# Fitting a nanobody to a helix-turn-helix protein

The surface this nanobody covers is a patch of helices and adjoining loops on a helix-turn-helix domain-containing protein from Bacillales. Nonpolar side chains lie next to positively charged lysines and arginines, giving a binder a mix of greasy and polar features to meet.

The target sequence: MGTRVSYPVEVKMKAIEMRLAGVPVKEVMETLQIRNRTQLKTWMKWYKNGEVKRLEQPVGKQGLTP

The starting nanobody, a single antibody domain of 123 residues: QLQLQESGPGLVKPSETLSLTCTVSGGSVSREGDTWGWIRQPPGKGLEWIGDIDYSGSTTYNPSLENRVTISVDTSKNQFSLKLSSVTAADTAVYYCAREPLDEKDPDDNIVRGQGTLVTVSS

The two are predicted to dock like this:
Amino acid sequence: MGTRVSYPVEVKMKAIEMRLAGVPVKEVMETLQIRNRTQLKTWMKWYKNGEVKRLEQPVGKQGLTP
Amino acid sequence: QLQLQESGPGLVKPSETLSLTCTVSGGSVSREGDTWGWIRQPPGKGLEWIGDIDYSGSTTYNPSLENRVTISVDTSKNQFSLKLSSVTAADTAVYYCAREPLDEKDPDDNIVRGQGTLVTVSS
Repeated sequence: MGTRVSYPVEVKMKAIEMRLAGVPVKEVMETLQIRNRTQLKTWMKWYKNGEVKRLEQPVGKQGLTP
Repeated sequence: QLQLQESGPGLVKPSETLSLTCTVSGGSVSREGDTWGWIRQPPGKGLEWIGDIDYSGSTTYNPSLENRVTISVDTSKNQFSLKLSSVTAADTAVYYCAREPLDEKDPDDNIVRGQGTLVTVSS
């Protein structure tokens, strides 16, 4: 485990599905070992905007990569 | 206690418009920071977000559905509504309304969903 964590798209989609089902943010983060709740909010925003490519890319490349 | 209850016809004919209303009690649809949304689950499949409307009236719709979806708010009745036009059998699902708070700093602002209502699209 390095100093930076990247999540596979499967984990991001599961997090989104759990939030849609009403699972509290803390429980989603614990279950999926997500360290930053701001990332979860960002993934939900991208999903709702249809920004699939952003969800498929590693952290740090999303939305800022030309 | 914030409570959401879906209402509307359980049976809709193909090509017609599915129309549902969510009645909010124990809270206000105009509360700053809240987002009000619709989610559905087709039989045997996962949840699909349909769209939402925020406290300012701004809407965001699932791009796969956006041509057919309208979400609106009636602040005088403390309700928000879903209209989904040109339905087919693929739109058969349990439909849920939900409140998503903008920030989780307030422990009373967890996601709240209704019990769900089955809408069947059938001849």

Numbering runs sequentially along each chain and follows no antibody scheme. At the start, the binder's framework residues Ile39, Leu47 and Trp49 gather around target Leu20. Its binding loops, the CDRs, supply acidic side chains: Asp52 and Glu100 form salt bridges with target Lys48, and Asp103 pairs with target Lys41.

Each mutant is built on the baseline, meaning the best design so far, and compared with it. All structures and binding effects here come from computation, with no laboratory measurement behind them.

## 1. Tryptophan at 52 and 103

With tryptophan in place of both Asp52 and Asp103, the binder seems, by prediction, to bind less strongly than the baseline. These aspartates, in CDR2 and CDR3, pair with target Lys48 and Lys41. Tryptophan removes their charge and adds bulk, but the mutant cannot be placed reliably on the target, so the cause remains uncertain.

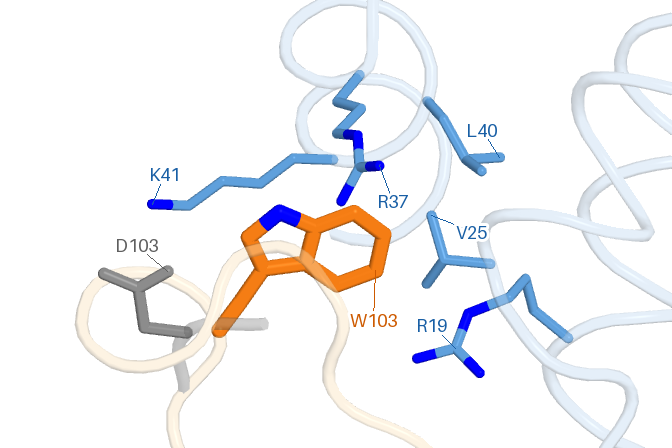
Tryptophan in place of Asp103, with the old side chain gray, the new one orange, and target residues including Arg37, Leu40 and Lys41 blue. Each close-up shows one of several predicted models, with close polar atoms joined by dashes; a bond that most other predictions lack is treated as absent in the text.

## 2. Threonine at 102, aspartate at 104

Benchmarked against the baseline, the mutant with threonine in place of Leu102 and aspartate in place of Glu104 ranks about equally for predicted binding. In CDR3, position 102 makes no lasting contact either way. Glu104 only grazes target Arg37 and Lys41, whereas the shorter aspartate forms a salt bridge with Lys41. A new contact need not bring a net gain.

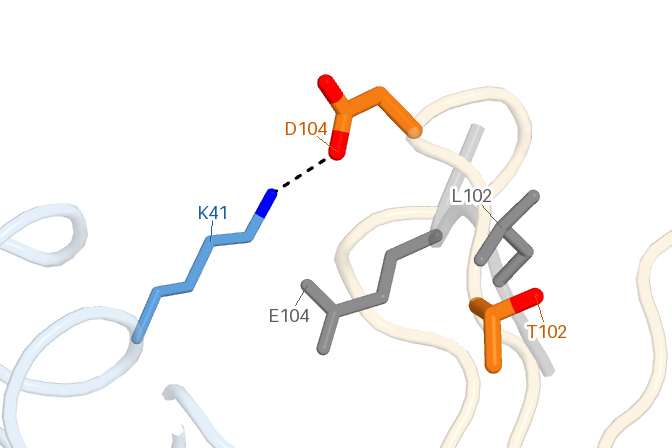
Aspartate in place of Glu104 and threonine in place of Leu102, with target Lys41 and the old binder overlaid on the new pose.

## 3. Serine at 52, isoleucine at 102

With serine in place of Asp52 and isoleucine in place of Leu102, the binder's modelled hold is essentially unchanged. Serine gives up the salt bridge to target Lys48, position 102 stays disengaged, and binder Pro63 gains contact with target Asn49. The bridge looks dispensable here, perhaps because binder Glu100 also pairs with Lys48.

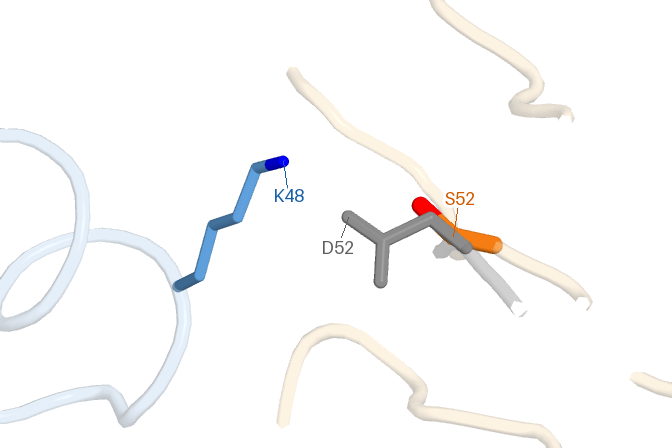
Serine in place of Asp52, shown with target Lys48.

## 4. Alanine at 110

If you put alanine in place of Asn110, predicted binding stays about level. This CDR3 asparagine has no consistent partner, and alanine merely brushes target Arg19, Gly22 and Pro24, so little is lost or gained.

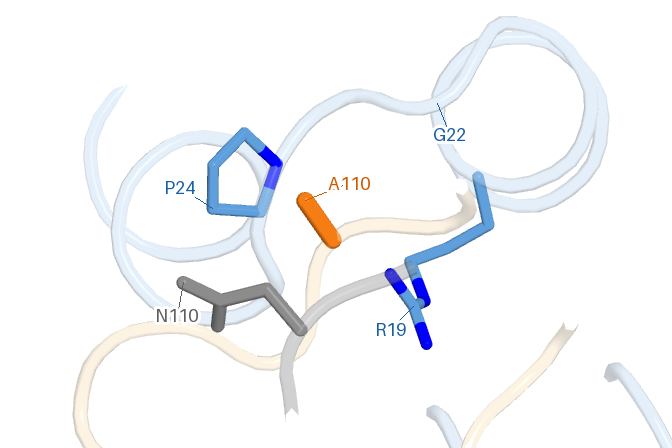
Alanine in place of Asn110, with target Arg19, Gly22 and Pro24.

## 5. Glycine at 103

It seems from the modelling that glycine in place of Asp103 leaves binding about as strong as the baseline's. The salt bridge to target Lys41 dwindles to a faint touch. Surface charge pairs often contribute little because water competes for both partners, which may be the case here.

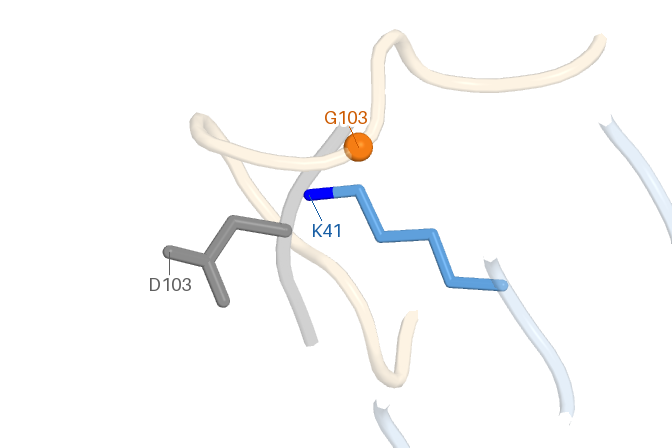
Glycine in place of Asp103, with target Lys41.

## 6. Tyrosine at 100, isoleucine at 104

Against the baseline, the mutant with tyrosine in place of Glu100 and isoleucine in place of Glu104 ranks lower for predicted binding. CDR3 loses the acid that pairs with target Lys48 and another lying near Arg37 and Lys41. Bulky, uncharged side chains may suit this positive surface poorly, but there is no dependable model of the complex, and neither replacement can be singled out.

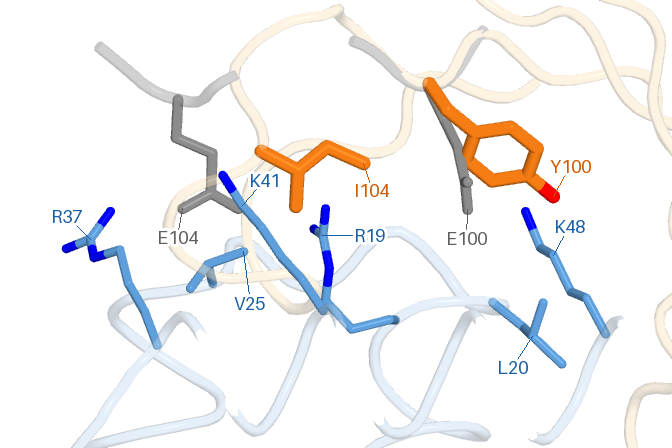
Tyrosine in place of Glu100 and isoleucine in place of Glu104, overlaid on the baseline's pose, with target residues including Arg37, Lys41 and Lys48.

## 7. Glutamine at 100

With glutamine in place of Glu100, the binder's computed hold is about the same. Glutamine keeps the shape but drops the charge, trading the salt bridge for glancing contact with target Leu20 and Lys48. Losing this charge is therefore unlikely to explain mutant 6 by itself.

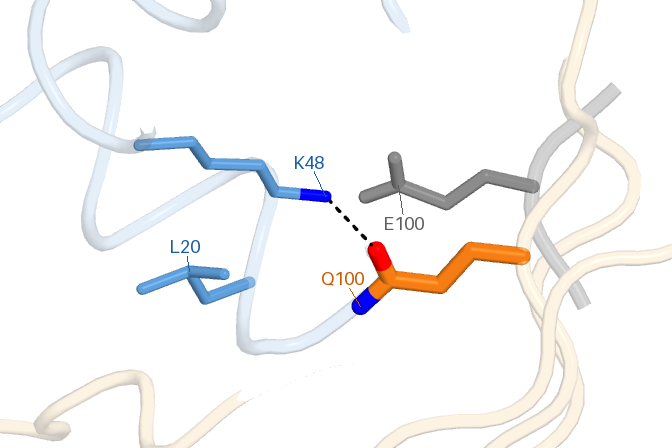
Glutamine in place of Glu100, with target Leu20 and Lys48.

## 8. Serine at 104

Put serine in place of Glu104, and expected binding stays put. Glutamate only skims target Arg37 and Lys41, and the smaller serine still skims Lys41. Neither length nor charge appears essential here.

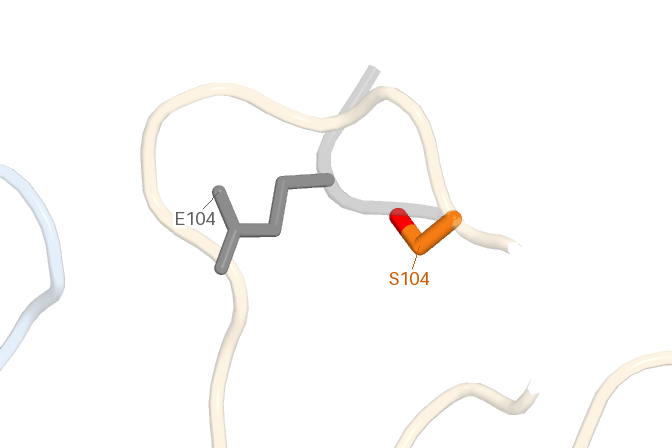
Serine in place of Glu104, with the old binder overlaid on the new pose.

## 9. Leucine at 103

The mutant with leucine in place of Asp103 appears, in the prediction, to bind about as strongly as the baseline. The bridge to target Lys41 goes, while other parts of CDR3 engage: Pro107 and Asp109 make hydrogen bonds involving backbone atoms with target Arg37 and Arg19, respectively, and Asp109 rests against target Val25. These contacts bring no evident advantage, and the starting design remains the baseline.

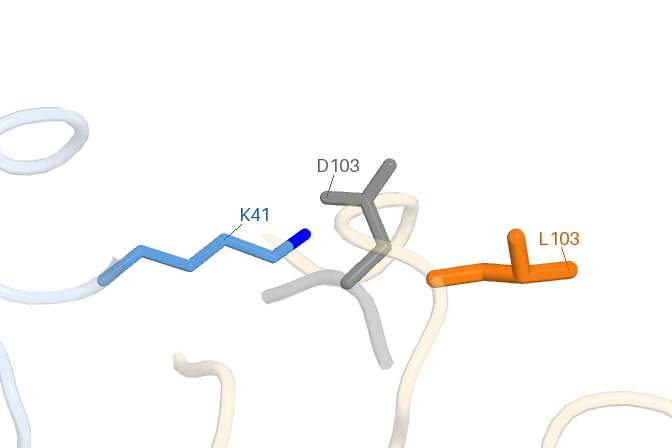
Leucine in place of Asp103, with target Lys41.

## 10. Lysine at 60, asparagine at 108

Benchmarked against the baseline, the mutant with lysine in place of Thr60 and asparagine in place of Asp108 ranks higher for predicted binding. In CDR2, threonine scarcely reaches target Lys48 and Asn49. The longer lysine lies against Lys48 and hydrogen bonds to Asn49, suggesting that its reach outweighs any repulsion between like charges.

In CDR3, position 108 goes from no regular contact to a light touch on target Pro24. Binder Leu47 also settles against target Glu17, and binder Pro63 against Asn49. Both replacements enter the new baseline.

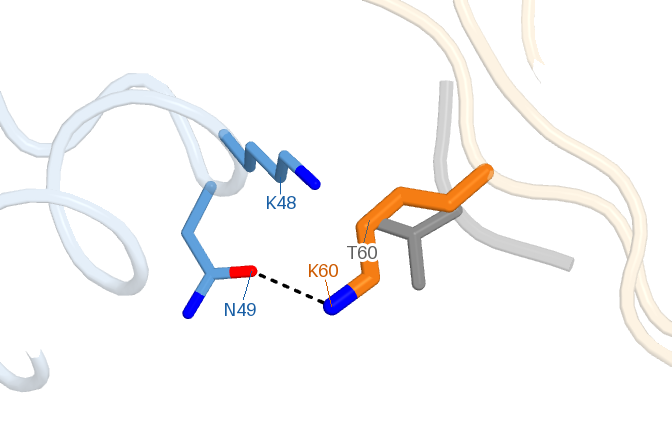
Lysine in place of Thr60, with target Lys48 and Asn49.

## 11. Aspartate at 108

With aspartate back in place of Asn108, the binder's predicted hold is practically unchanged. Only the light touch on target Pro24 disappears. Because this mutant differs from the start by Lys60 alone, it points to the lysine as the source of the previous gain. The baseline keeps Asn108.

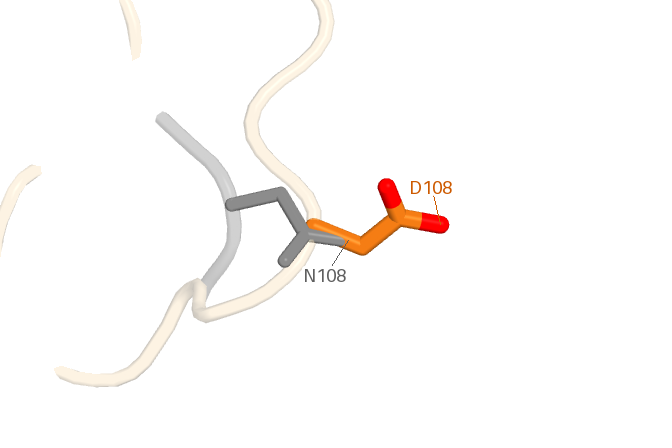
Aspartate in place of the binder's Asn108.

## 12. Tryptophan at 111

If you put tryptophan in place of Ile111, predicted binding goes up sharply. In the baseline, this CDR3 isoleucine makes only marginal contact with target Arg19 and Gly22. Tryptophan's broad ring system presses against Arg19 and Leu20, plausibly burying more nonpolar surface next to the framework contacts.

Binder Asn110 also gains a hydrogen bond to Arg19, while binder Leu47 lets go of target Glu17. Trp111 joins the baseline.

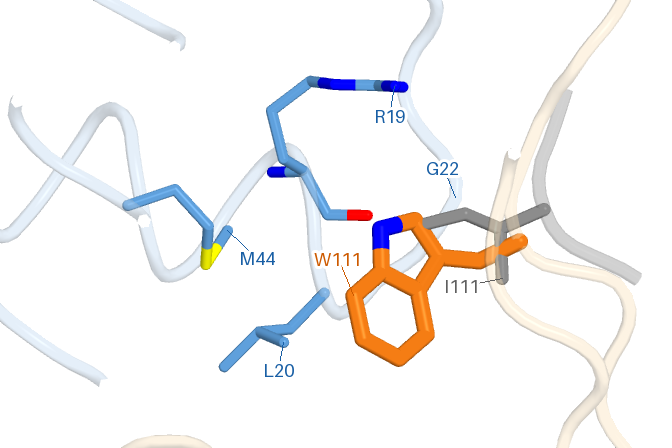
Tryptophan in place of Ile111, with target Arg19, Leu20, Gly22 and Met44.

## 13. Tyrosine at 52, leucine at 111

It seems from the computation that the mutant with tyrosine in place of Asp52 and leucine in place of Trp111 binds far less strongly than the baseline. Tyrosine loses the bridge to target Lys48 and finds no other partner. Leucine meets target Leu20 and Gly22 but no longer covers Arg19. Losing the tryptophan is a plausible cause, though the two replacements cannot be separated here.

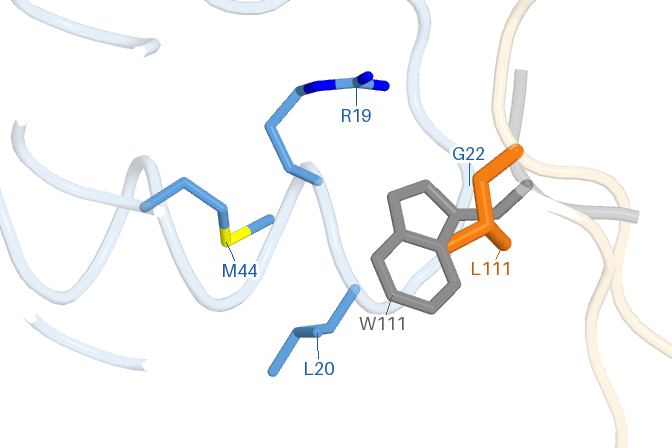
Leucine in place of Trp111, with target Arg19, Leu20, Gly22 and Met44.

## 14. Tyrosine at 34, alanine at 110

Compared with the baseline, the mutant with tyrosine in place of Asp34 and alanine in place of Asn110 ranks lower for computed binding. Position 34, in CDR1, has no stable target contact before or after. Alanine exchanges the hydrogen bond to target Arg19 for nonpolar contact with Pro24. That is the visible change, but either replacement could be responsible.

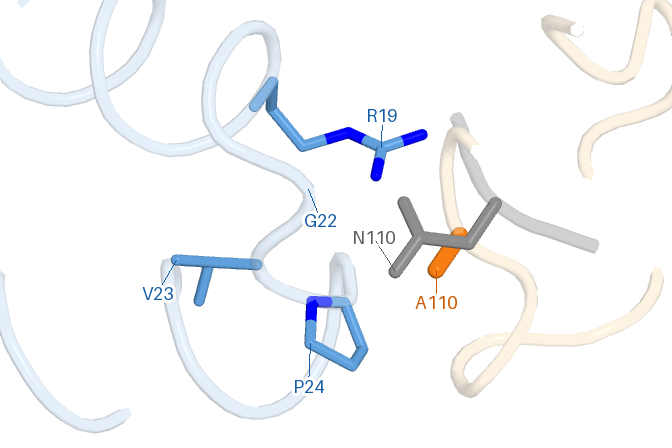
Alanine in place of Asn110 in the double mutant, with target Arg19, Gly22, Val23 and Pro24.

## 15. Alanine at 110 on its own

With just alanine in place of Asn110, the binder's modelled hold is about unchanged. Alanine again swaps target Arg19 for Pro24. Binder Leu47 engages target Glu17 and binder Pro107 makes a backbone hydrogen bond with target Val25, while binder Glu104 loses its packing against target Lys41. The exchange seems roughly even, which casts suspicion on Tyr34 in mutant 14.

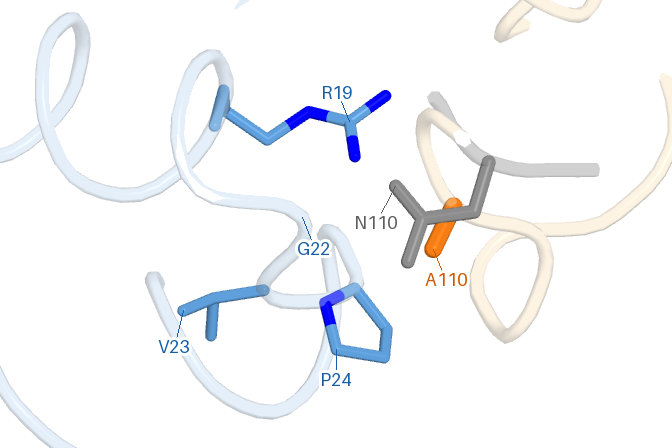
Alanine alone in place of Asn110, with target Arg19, Gly22, Val23 and Pro24.

## 16. Proline at 60, glutamate at 101

Put proline in place of Lys60 and glutamate in place of Pro101, and predicted binding falls steeply. Position 60 loses target Lys48 and Asn49, and position 101, in CDR3, loses its slight contact with Arg19.

The effects spread: binder Trp49, Asn110 and Arg113 lose their contacts with target Leu20, Arg19 and Ala21, respectively. Binder Glu104 now pairs with target Arg37 and binder Trp111 meets target Gly22, without making up the difference. Proline restricts the backbone, so adding one and removing another may reshape both loops.

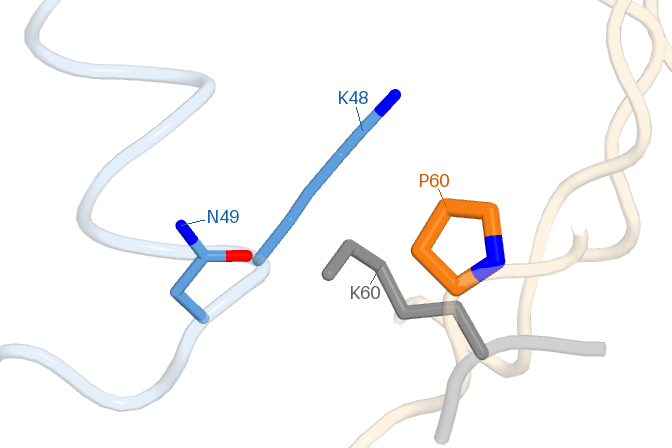
Proline in place of Lys60, with target Lys48 and Asn49.

## 17. Tyrosine at 34 on its own

With only tyrosine in place of Asp34, the binder seems in the model to bind less strongly than the baseline. Neither side chain engages the target. Binder Asn110 loses its hydrogen bond to target Arg19, but mutant 15 tolerates that loss, so the contacts do not explain the result. An indirect effect on loop shape is possible.

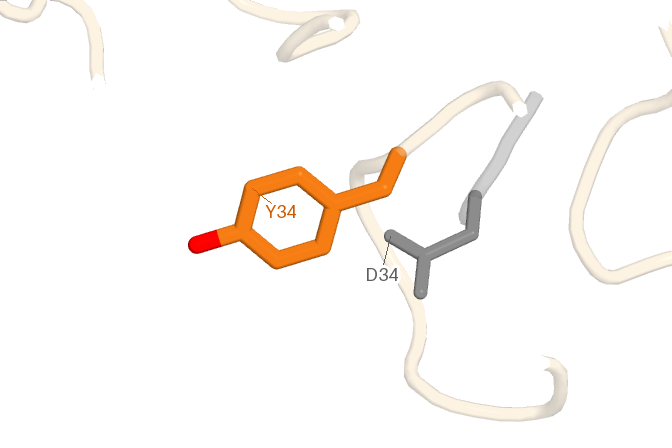
Tyrosine in place of the binder's Asp34.

## 18. Valine at 111

Benchmarked against the baseline, the mutant with valine in place of Trp111 ranks far lower for predicted binding. Valine sits against target Gly22 and gives up the packing on Arg19 and Leu20. Binder Asn110 loses its bond to Arg19, though binder Leu47 gains a backbone hydrogen bond with target Glu17. As with isoleucine, being nonpolar appears insufficient without tryptophan's size and flat face.

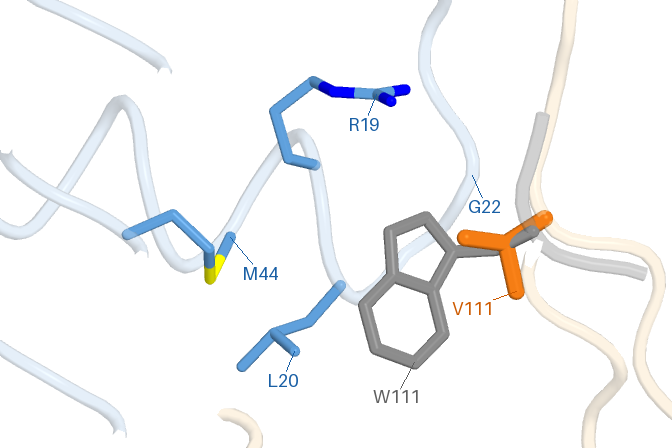
Valine in place of Trp111, with target Arg19, Leu20, Gly22 and Met44.

## What this target wants from a binder

The best design of the series is mutant 12, carrying lysine in place of Thr60, asparagine in place of Asp108 and tryptophan in place of Ile111. It ranks far above the start for predicted binding, and its interface is modelled with moderate confidence.

Its sequence: QLQLQESGPGLVKPSETLSLTCTVSGGSVSREGDTWGWIRQPPGKGLEWIGDIDYSGSTKYNPSLENRVTISVDTSKNQFSLKLSSVTAADTAVYYCAREPLDEKDPNDNWVRGQGTLVTVSS

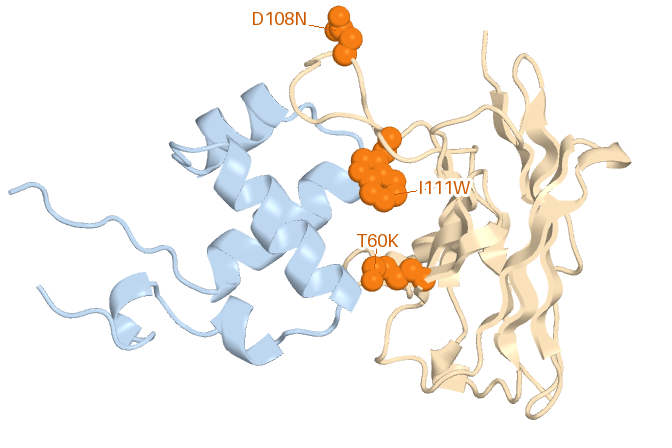
The whole final complex, with the target pale blue, the binder pale orange and the side chains that differ from the start as orange spheres.

Above all, the predictions favor tryptophan at binder position 111, covering target Arg19 and Leu20. It complements framework residues Ile39, Leu47 and Trp49 around Leu20, and Arg113 against target Ala21, although no mutant tests those positions. The predictions also favor lysine at binder position 60, long enough to lie along target Lys48 and offer a hydrogen bond to Asn49.

Individual salt bridges appear to matter less. Binder positions 52, 100, 103 and 104 each tolerate a neutral residue in the starting design, and position 108 accepts either aspartate or asparagine.

The predictions argue against smaller aliphatic side chains at 111 and against tyrosine at 34, even though it has no steady contact with the target. They also disfavor replacing pairs of acidic residues with bulky ones, and combining proline at 60 with glutamate at 101.